Scientist: The target is a heavy metal-responsive transcriptional regulator from Ilumatobacter fluminis.

Target sequence: MRIGEVAEQAAVTTKTIRYYESIGILPTPDRTPSGYRAYDSTTLERLRFIRDAQATGLTLIEIKSILELRGQGERSCEHTRSLVHRQIDEIDVQIHRLEHARGELRELMERADRTDPADCVDEHRCQVIEARCGESHLGERPVAPLQ

Starting minibinder: GKAAIIKELAELIAEGDALQKENVRQHTELFAKNPGMSKEEMNQRIDEIQDVFDAKYDAIDNRMDELNEELAQ

Folding the sequences together gives this model.
């Protein structure tokens, strides 16, 4: 297969394939008798693996390290398990950040529900966002936007 | 003649091989010299390198297509 054909079958660009070759995640291909770079089903399977592994959140560097250990069986599986575990931990960190952000927005929304819209008369700032002074849920206008 | 076409094909193949070595060299150098570069800046530099090399690879393949068509006639 020529680069255009393998790119189409793998659902990647020719630019992506050439980049993968430049960083060594794909081997340098052999040439056809007509002089073109030759790509085979092994290349296609490798491109599909790289795409699928990227979709799980692995970096190209991590994927390259898995592919380099491929012939070592148990070491490749253990290395892959370690990388997946790190990715799960990173996702857990992001979940905690999003849970915190959601909590902050709920607090802002509770303040907005207790604030008379007429008290938001500052043309330049939203006092709901800036007016966090202790337990300021009593319906009095915010006095200090800073804590 | 056919002999001139075959000579030009061999020169294009050698050019393509040299491009691949230079492509590898430039990416290796980019990463080695810039360990603290941000992801966004690194991606921009990679895209710039890739655009240059992709244009050169395409030009070689297009010329090889012309020459191989002439050989088939």
């Amino acid at each position: 297969m020529r680069i255009g054909e393998v790119a189409e079958q793998a659902a990647v660009t020719t630019k992506t394939i050439r980049y993968y070759e430049s960083i060594g995640i794909l081997p340098t291909p052999d040439r056809t008798p007509s002089g073109y770079r030759a790509y085979d089903s092994t290349t296609l399977e490798r491109l599909r693996f790289i795409r699928d592994a990227q979709a799980t959140g692995l970096t190209l560097i991590e994927i390259k390290s898995i592919l380099e250990l491929r012939g070592q069986g148990e070491r490749s599986c253990e290395h892959t398990r370690s990388l997946v575990h790190r990715q799960i931990d990173e996702i857990d960190v992001q979940i905690h950040r999003l849970e915190h952000a959601r909590g902050e927005l709920r607090e802002l929304m509770e303040r907005a529900d207790r604030t008379d819209p007429a008290d938001c008369v500052d043309e330049h700032r939203c006092q709901v966002i800036e007016a966090r002074c202790g337990e300021s849920h009593l319906g009095e206008r915010p006095v200090a936007p800073l804590q | 003649g056919k002999a001139a076409i075959i000579k030009e094909l061999a020169e294009l193949i050698a050019e393509g091989d040299a491009l691949q070595k230079e492509n590898v060299r430039q990416h290796t150098e980019l990463f080695a010299k810039n360990p603290g570069m941000s992801k966004e800046e690194m991606n921009q530099r990679i895209d710039e390198i890739q655009d240059v090399f992709d244009a050169k690879y395409d030009a070689i393949d297009n010329r090889m297509d012309e020459l191989n068509e002439e050989l088939a006639q």

Colleague: All structures here, and all verdicts on whether binding rises, falls or holds, are computed rather than measured.

Scientist: How is binding affected by the binder mutations Ile13Val and Asn68His?

Colleague: Hardly at all, by prediction, so neither is kept. On helix 1, Val13 rests against target Arg31 and Gly35 as isoleucine did. On helix 2, His68 still hydrogen-bonds to target Ser34's backbone but trades its bond to target Tyr36 for packing. Binder Met64 loses its backbone hydrogen bond to Tyr36.

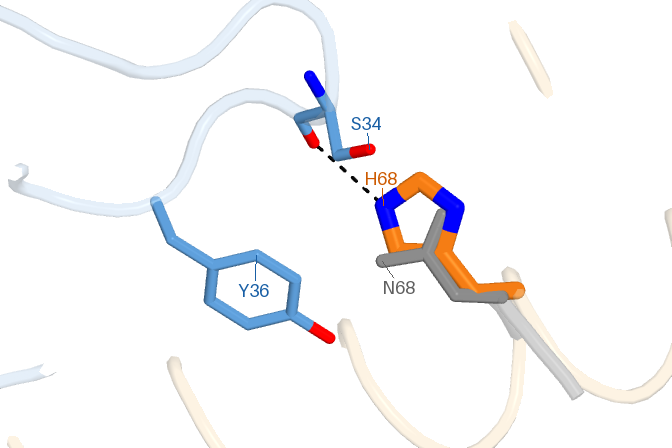
Asn68His beside target Ser34 and Tyr36, with the old side chain gray, the new one orange and target residues blue. Dashes in these pictures mark polar contacts in a single prediction; the discussion ignores those that don't recur across predictions.

Scientist: Should I expect Ile13Asp, Asp17Gln and Asn68Phe to boost binding?

Colleague: No, expect a steep decline, with no reliable pose to inspect. Gln17 cannot make aspartate's salt bridge to target Arg31, Phe68 has no hydrogen-bonding side chain, and Asp13 puts charge at a packing position. Any of these could contribute.

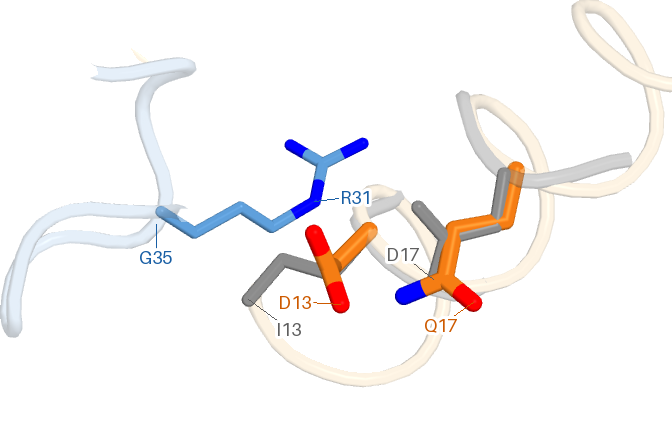
Ile13Asp and Asp17Gln near target Arg31 and Gly35, overlaid on the earlier pose.

Scientist: Evaluate Gln20Glu, Asp54Gln and Tyr57His: better binder, worse or equivalent?

Colleague: Equivalent in the model, and not adopted. Position 20 on helix 1 goes from grazing the target to a salt bridge with its Arg18, perhaps offset by repulsion from target Glu21. On helix 2, Gln54 swaps packing against target Lys15 for hydrogen bonds to its backbone and to target Thr14. His57 lies against Arg18 as tyrosine did.

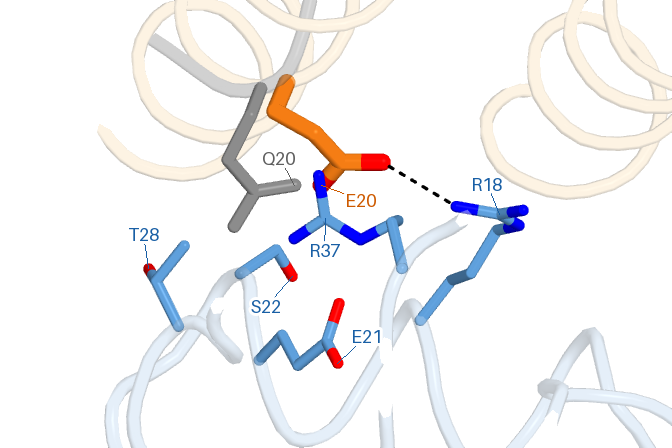
Gln20Glu among target Arg18, Glu21, Ser22, Thr28 and Arg37.

Scientist: With Ile13Lys, Asp54Thr and Tyr57Leu, would the complex be more or less stable?

Colleague: Much less stable, the prediction says, and the binder's placement is uncertain. Lys13 would bring positive charge toward target Arg31, Thr54 removes an acid beside target Lys15, and Leu57 offers target Arg18 no flat ring.

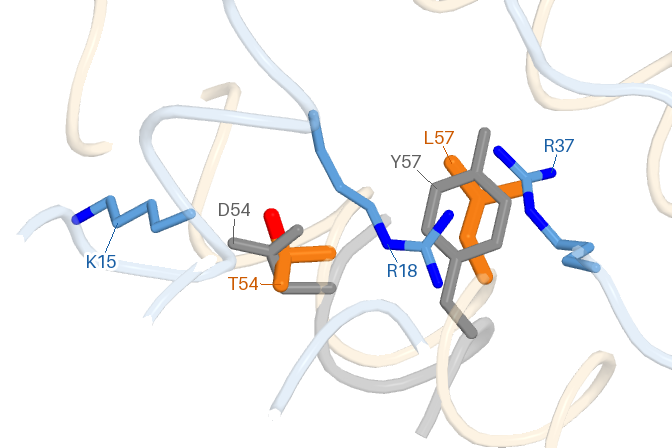
Asp54Thr and Tyr57Leu near target Lys15, Arg18 and Arg37.

Scientist: Does the Asp54Phe, Asp65Tyr variant bind more tightly or loosely than the best design so far?

Colleague: Far more loosely, as computed, with no dependable pose. Asp65, on helix 2, forms a salt bridge with target Arg2 and hydrogen bonds with target Tyr36. Replacing acids with bulky rings probably suits this positively charged surface poorly.

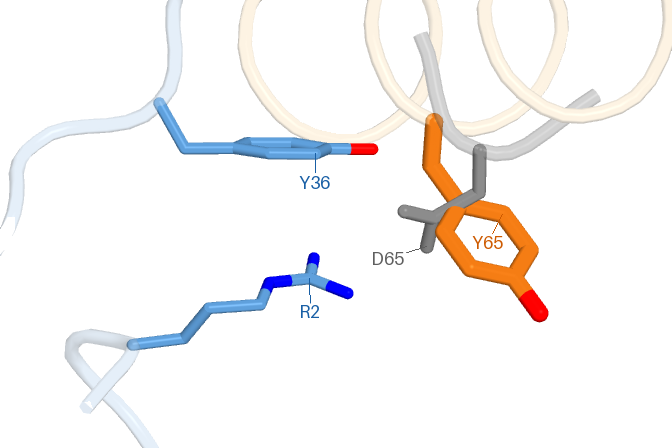
Asp65Tyr beside target Arg2 and Tyr36.

Scientist: Do Met64Ile and Asn68Gln leave the target bound more firmly?

Colleague: No, the modelled hold is much weaker and the pose unresolved. Flexible Met64 lay against target Gly35 and Tyr36, where branched isoleucine may fit badly. Glutamine keeps asparagine's amide but may overreach target Ser34 and Tyr36.

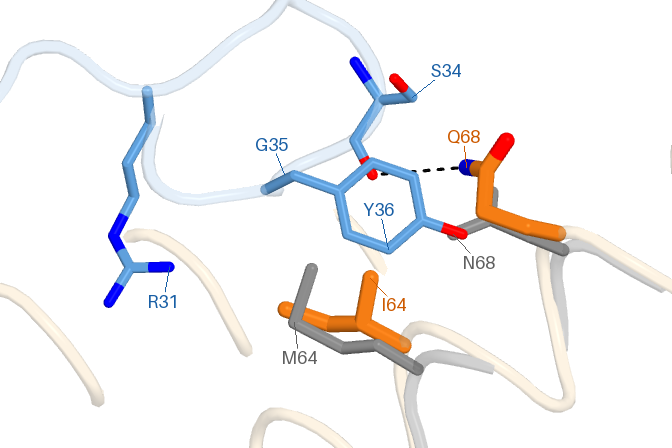
Met64Ile and Asn68Gln by target Arg31, Ser34, Gly35 and Tyr36.

Scientist: How do Asp54Gly, Asp65Leu and Asn68Lys affect binding?

Colleague: Very negatively, by prediction, and no trustworthy complex emerges. Leu65 cannot pair with target Arg2, Lys68 adds positive charge near an arginine-bearing loop, and Gly54 leaves no side chain for target Lys15. Glycine may also loosen the binder's helix.

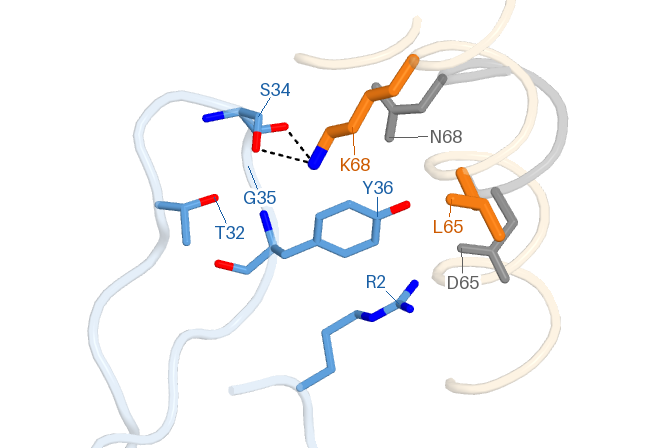
Asn68Lys and Asp65Leu near target Arg2, Ser34 and Tyr36.

Scientist: Should I expect a boost from His27Leu, Tyr57Phe and Asn68His?

Colleague: Yes, a boost is predicted, and this becomes the best design so far. Leu27, on helix 1, gives up histidine's contact with target Ser22 but stays against target Tyr19, plausibly a good partner for a nonpolar side chain. Phe57 still covers target Arg18, and His68 again bonds to target Ser34 and leans on target Tyr36. Binder Asn23 gains a hydrogen bond to Ser22, while binder Phe31 leaves target Ile23. No single mutation can take the credit.

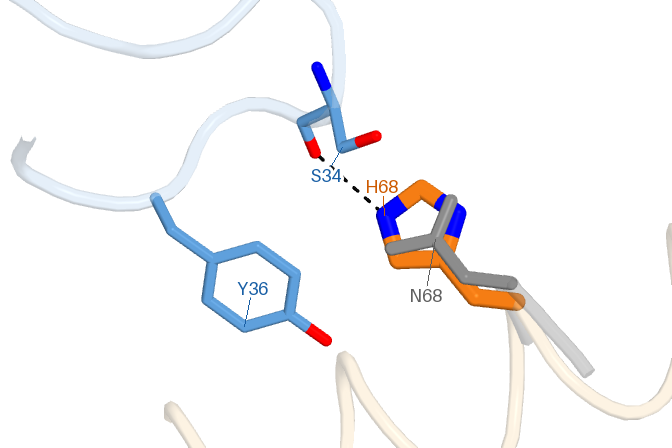
Asn68His against target Ser34 and Tyr36.

Scientist: Evaluate Asp47Glu and Asp54Glu on that new background: better, worse or equivalent?

Colleague: Equivalent, as modelled, so both aspartates stay. Glu47, on helix 2, preserves the salt bridge to target Lys15. Glu54 still touches that lysine and adds a hydrogen bond to target Thr14. These positions seem to tolerate a longer acid.

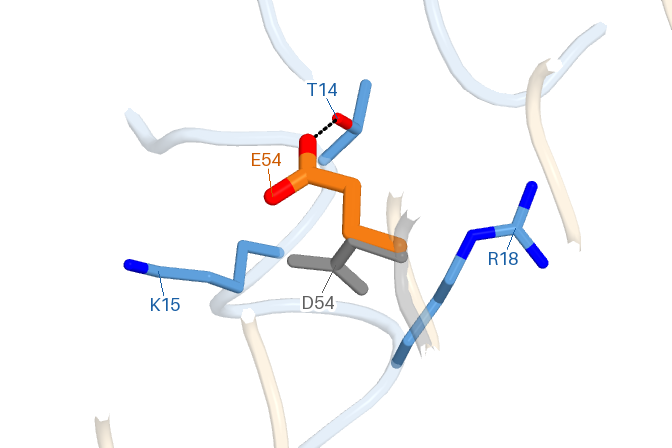
Asp54Glu beside target Thr14, Lys15 and Arg18.

Scientist: Would Gln20Met, Asp51Ser and Asp65Tyr make the complex more or less stable?

Colleague: Far less stable in the prediction, without a credible pose. In the best design so far, Gln20 hydrogen-bonds to target Thr28 and Arg37, Asp51 on helix 2 pairs with target Lys15, and Asp65 with target Arg2. The replacements probably forfeit those polar links.

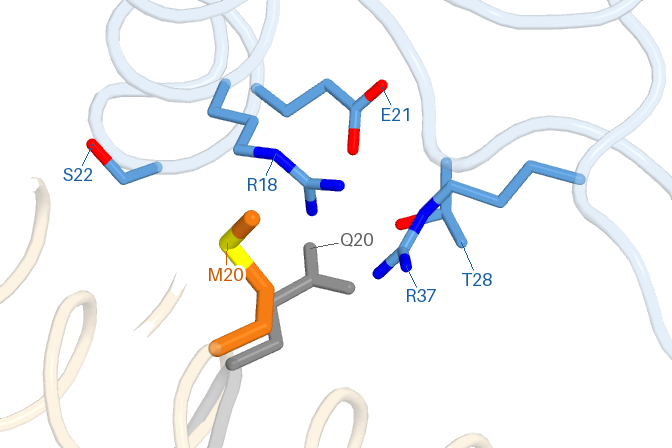
Gln20Met among target Arg18, Glu21, Ser22, Thr28 and Arg37.

Scientist: Does the variant with Val24Asn, Asp54Tyr and Met64Trp bind more tightly or loosely?

Colleague: Much more loosely, as computed, with its position left in doubt. Val24 on helix 1 sat against target Ser22, and asparagine is both more polar and less favorable in a helix. The large rings may crowd target Lys15 at position 54, and target Gly35 and Tyr36 at position 64.

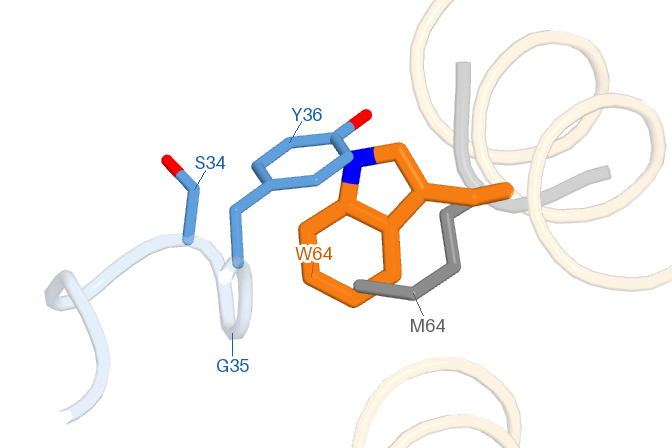
Met64Trp near target Ser34, Gly35 and Tyr36, overlaid on the earlier pose.

Scientist: Do Leu27Ile, Asp51Tyr and Phe57Asp hold the target more firmly?

Colleague: No, less firmly in the model. Ile27 loses target Tyr19 and only brushes target Ser22 and Ile23, while binder Asn23 loses its hydrogen bond. Tyr51 gives up the salt bridge to target Lys15 and finds no lasting partner. Asp57 gains salt bridges to target Arg18 and Arg37, apparently too little to compensate.

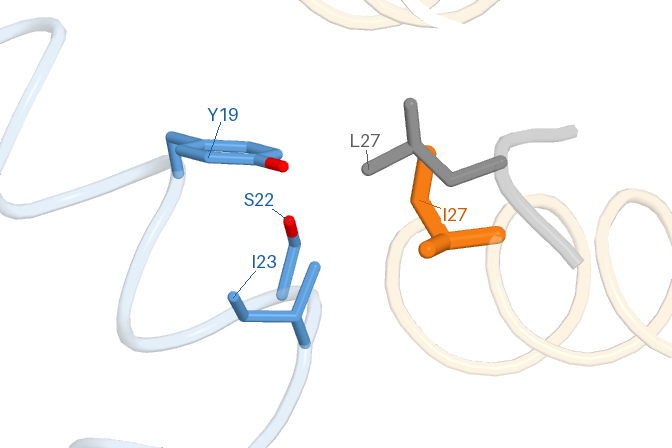
Leu27Ile near target Tyr19, Ser22 and Ile23.

Scientist: What do Asp65Ile and His68Ser do to binding?

Colleague: They sharply weaken it, by prediction. Ile65 still touches target Arg2 and Tyr36, but the salt bridge and hydrogen bonds are gone. Ser68 touches Tyr36 yet no longer bonds to target Ser34. Mere contact seems a poor substitute for polar pairing here.

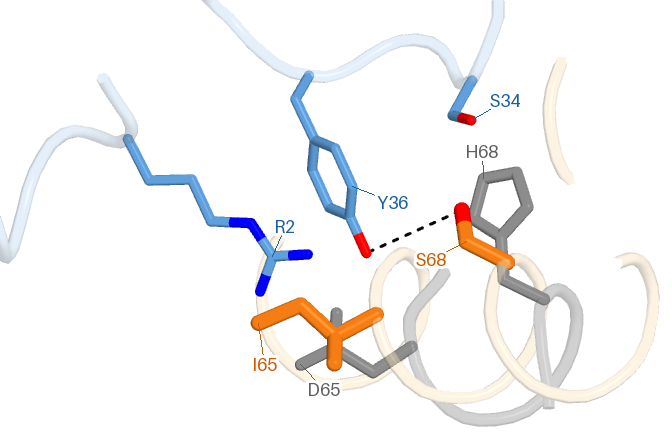
His68Ser and Asp65Ile beside target Arg2, Ser34 and Tyr36.

Scientist: Should I expect Asp17Glu and Phe57Trp to improve binding?

Colleague: No, expect a large drop and no settled pose. Both keep their chemical character but grow. The pairing of position 17 with target Arg31, or the fit of 57 against target Arg18, may be sensitive to size.

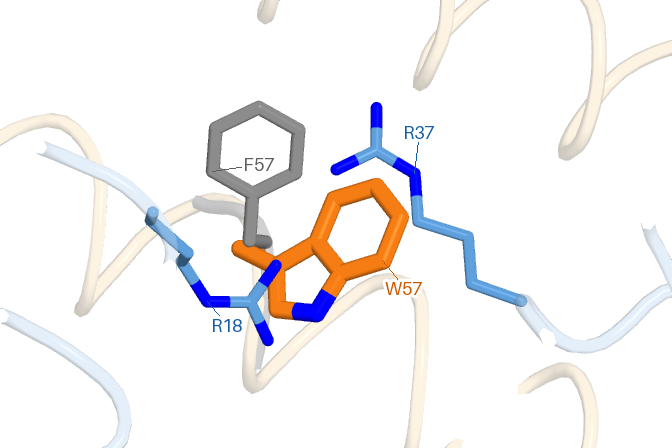
Phe57Trp near target Arg18 and Arg37, overlaid on the earlier pose.

Scientist: Evaluate Asp17Asn and Gln20Asn: better, worse or equivalent?

Colleague: A worse binder, as predicted. Asn17 reduces the salt bridge with target Arg31 to a neutral hydrogen bond. Asn20, shorter than glutamine, loses the hydrogen bonds to target Thr28 and Arg37 and scarcely reaches them. Charge and reach may both matter.

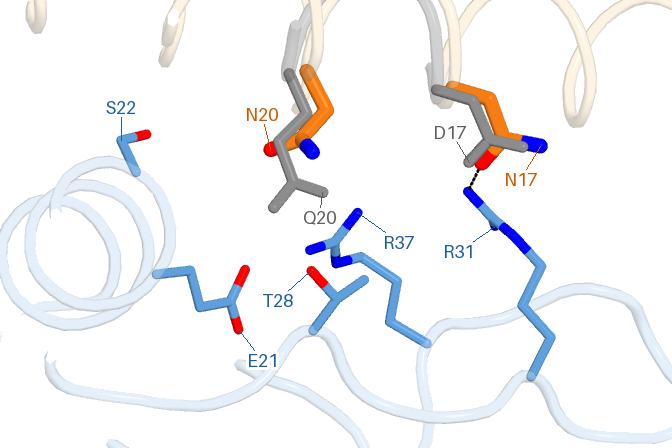
Gln20Asn and Asp17Asn near target Thr28, Arg31 and Arg37.

Scientist: With Ile13Gln, Asp17Trp and Asp65Met, is the complex more or less stable?

Colleague: Much less stable, as computed, and the binder cannot be placed reliably. The acids facing target Arg31 and Arg2 disappear together, a likely cost, and the packing residue beside target Gly35 turns polar.

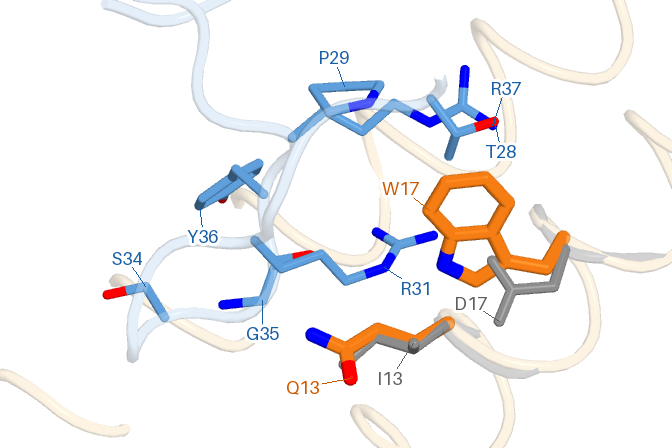
Asp17Trp and Ile13Gln near target Arg31, Gly35 and Arg37, overlaid on the earlier pose.

Scientist: Does the Ile13Val, Gly16Asp variant bind more tightly or loosely?

Colleague: More tightly, by prediction, making it the best design so far. Gly16, on helix 1, only skimmed target Arg37, whereas Asp16 forms salt bridges with both Arg37 and target Arg31. Val13 keeps isoleucine's contacts with Arg31 and target Gly35. The new acid is the likelier cause, though it never appears alone.

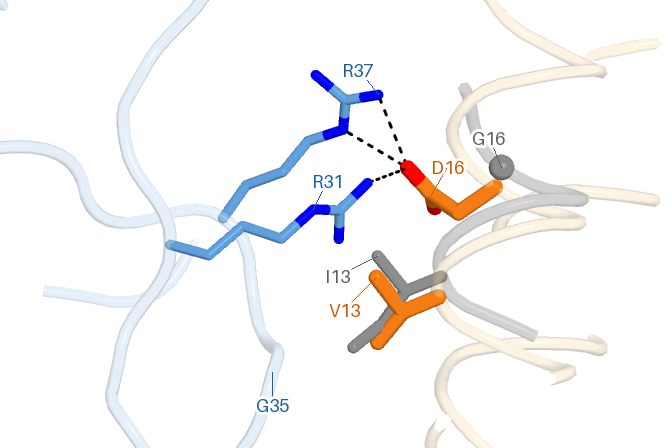
Ile13Val and Gly16Asp beside target Arg31, Gly35 and Arg37.

Scientist: Do Val13Glu, Phe57Trp and Met64Ile leave the target bound more firmly than that?

Colleague: No, less firmly in the model. Glu13 and Trp57 keep their predecessors' contacts, but Ile64 loses target Gly35 and retains only target Tyr36. Binder Asp65 loses its backbone hydrogen bond to Tyr36. Target Arg18 gains binder Asp16 as a partner but loses binder Asp54 and Asp58, perhaps shifted by the larger ring.

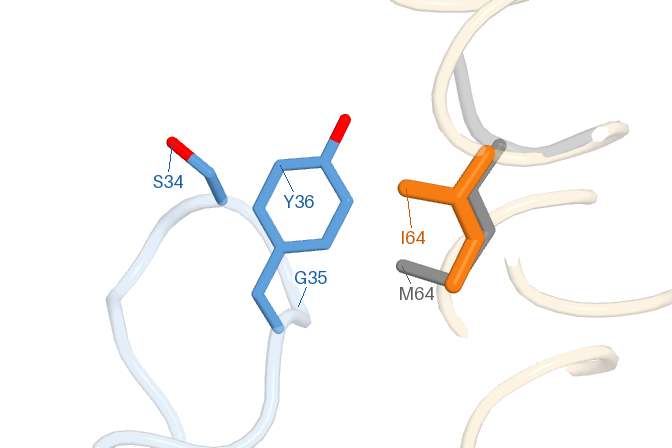
Met64Ile beside target Ser34, Gly35 and Tyr36.

Scientist: Which design comes out best overall?

Colleague: The one carrying Ile13Val, Gly16Asp, His27Leu, Tyr57Phe and Asn68His. It is predicted to bind far better than the start, with a confidently modelled interface.

Its sequence: GKAAIIKELAELVAEDDALQKENVRQLTELFAKNPGMSKEEMNQRIDEIQDVFDAKFDAIDNRMDELHEELAQ

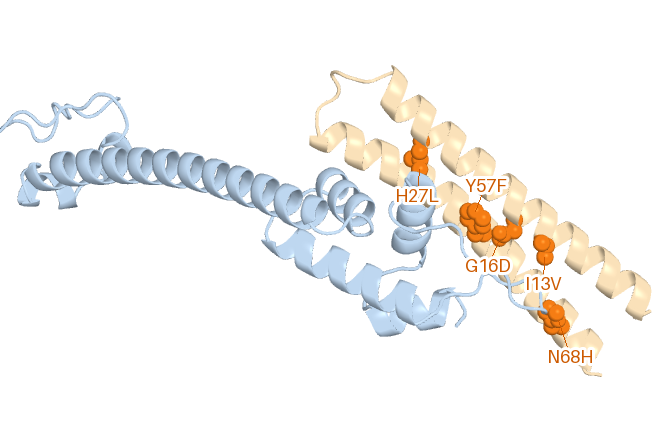
The whole final complex, with the target pale blue, the binder pale orange and side chains that differ from the start as orange spheres.

Scientist: What does this target want from a binder?

Colleague: The predictions favor acids facing its positive charges. Binder Asp16 and Asp17 meet target Arg31, with Asp16 also reaching target Arg37. Binder Asp47 and Asp51 meet target Lys15; Asp54, Asp58 and Asp61 meet target Arg18; and Asp65 meets target Arg2 and Tyr36.

Between these, they favor moderately sized packing residues: valine or isoleucine at 13, Val24 against target Ser22, Leu27 and Ile46 against target Tyr19, Phe57 over target Arg18, and Met64 against target Gly35 and Tyr36. Binder Gln20, Asn23 and His68 supply hydrogen bonds to target Arg37, Ser22 and Ser34, respectively.

They argue against replacing Asp17 or Asp65, charged or polar residues at 13, tryptophan at 57, and isoleucine or tryptophan at 64. Position 54 accepts glutamate or glutamine, while designs with a ring, threonine or glycine there fare badly. Since the mutations all come in groups, these preferences for individual positions remain inferences.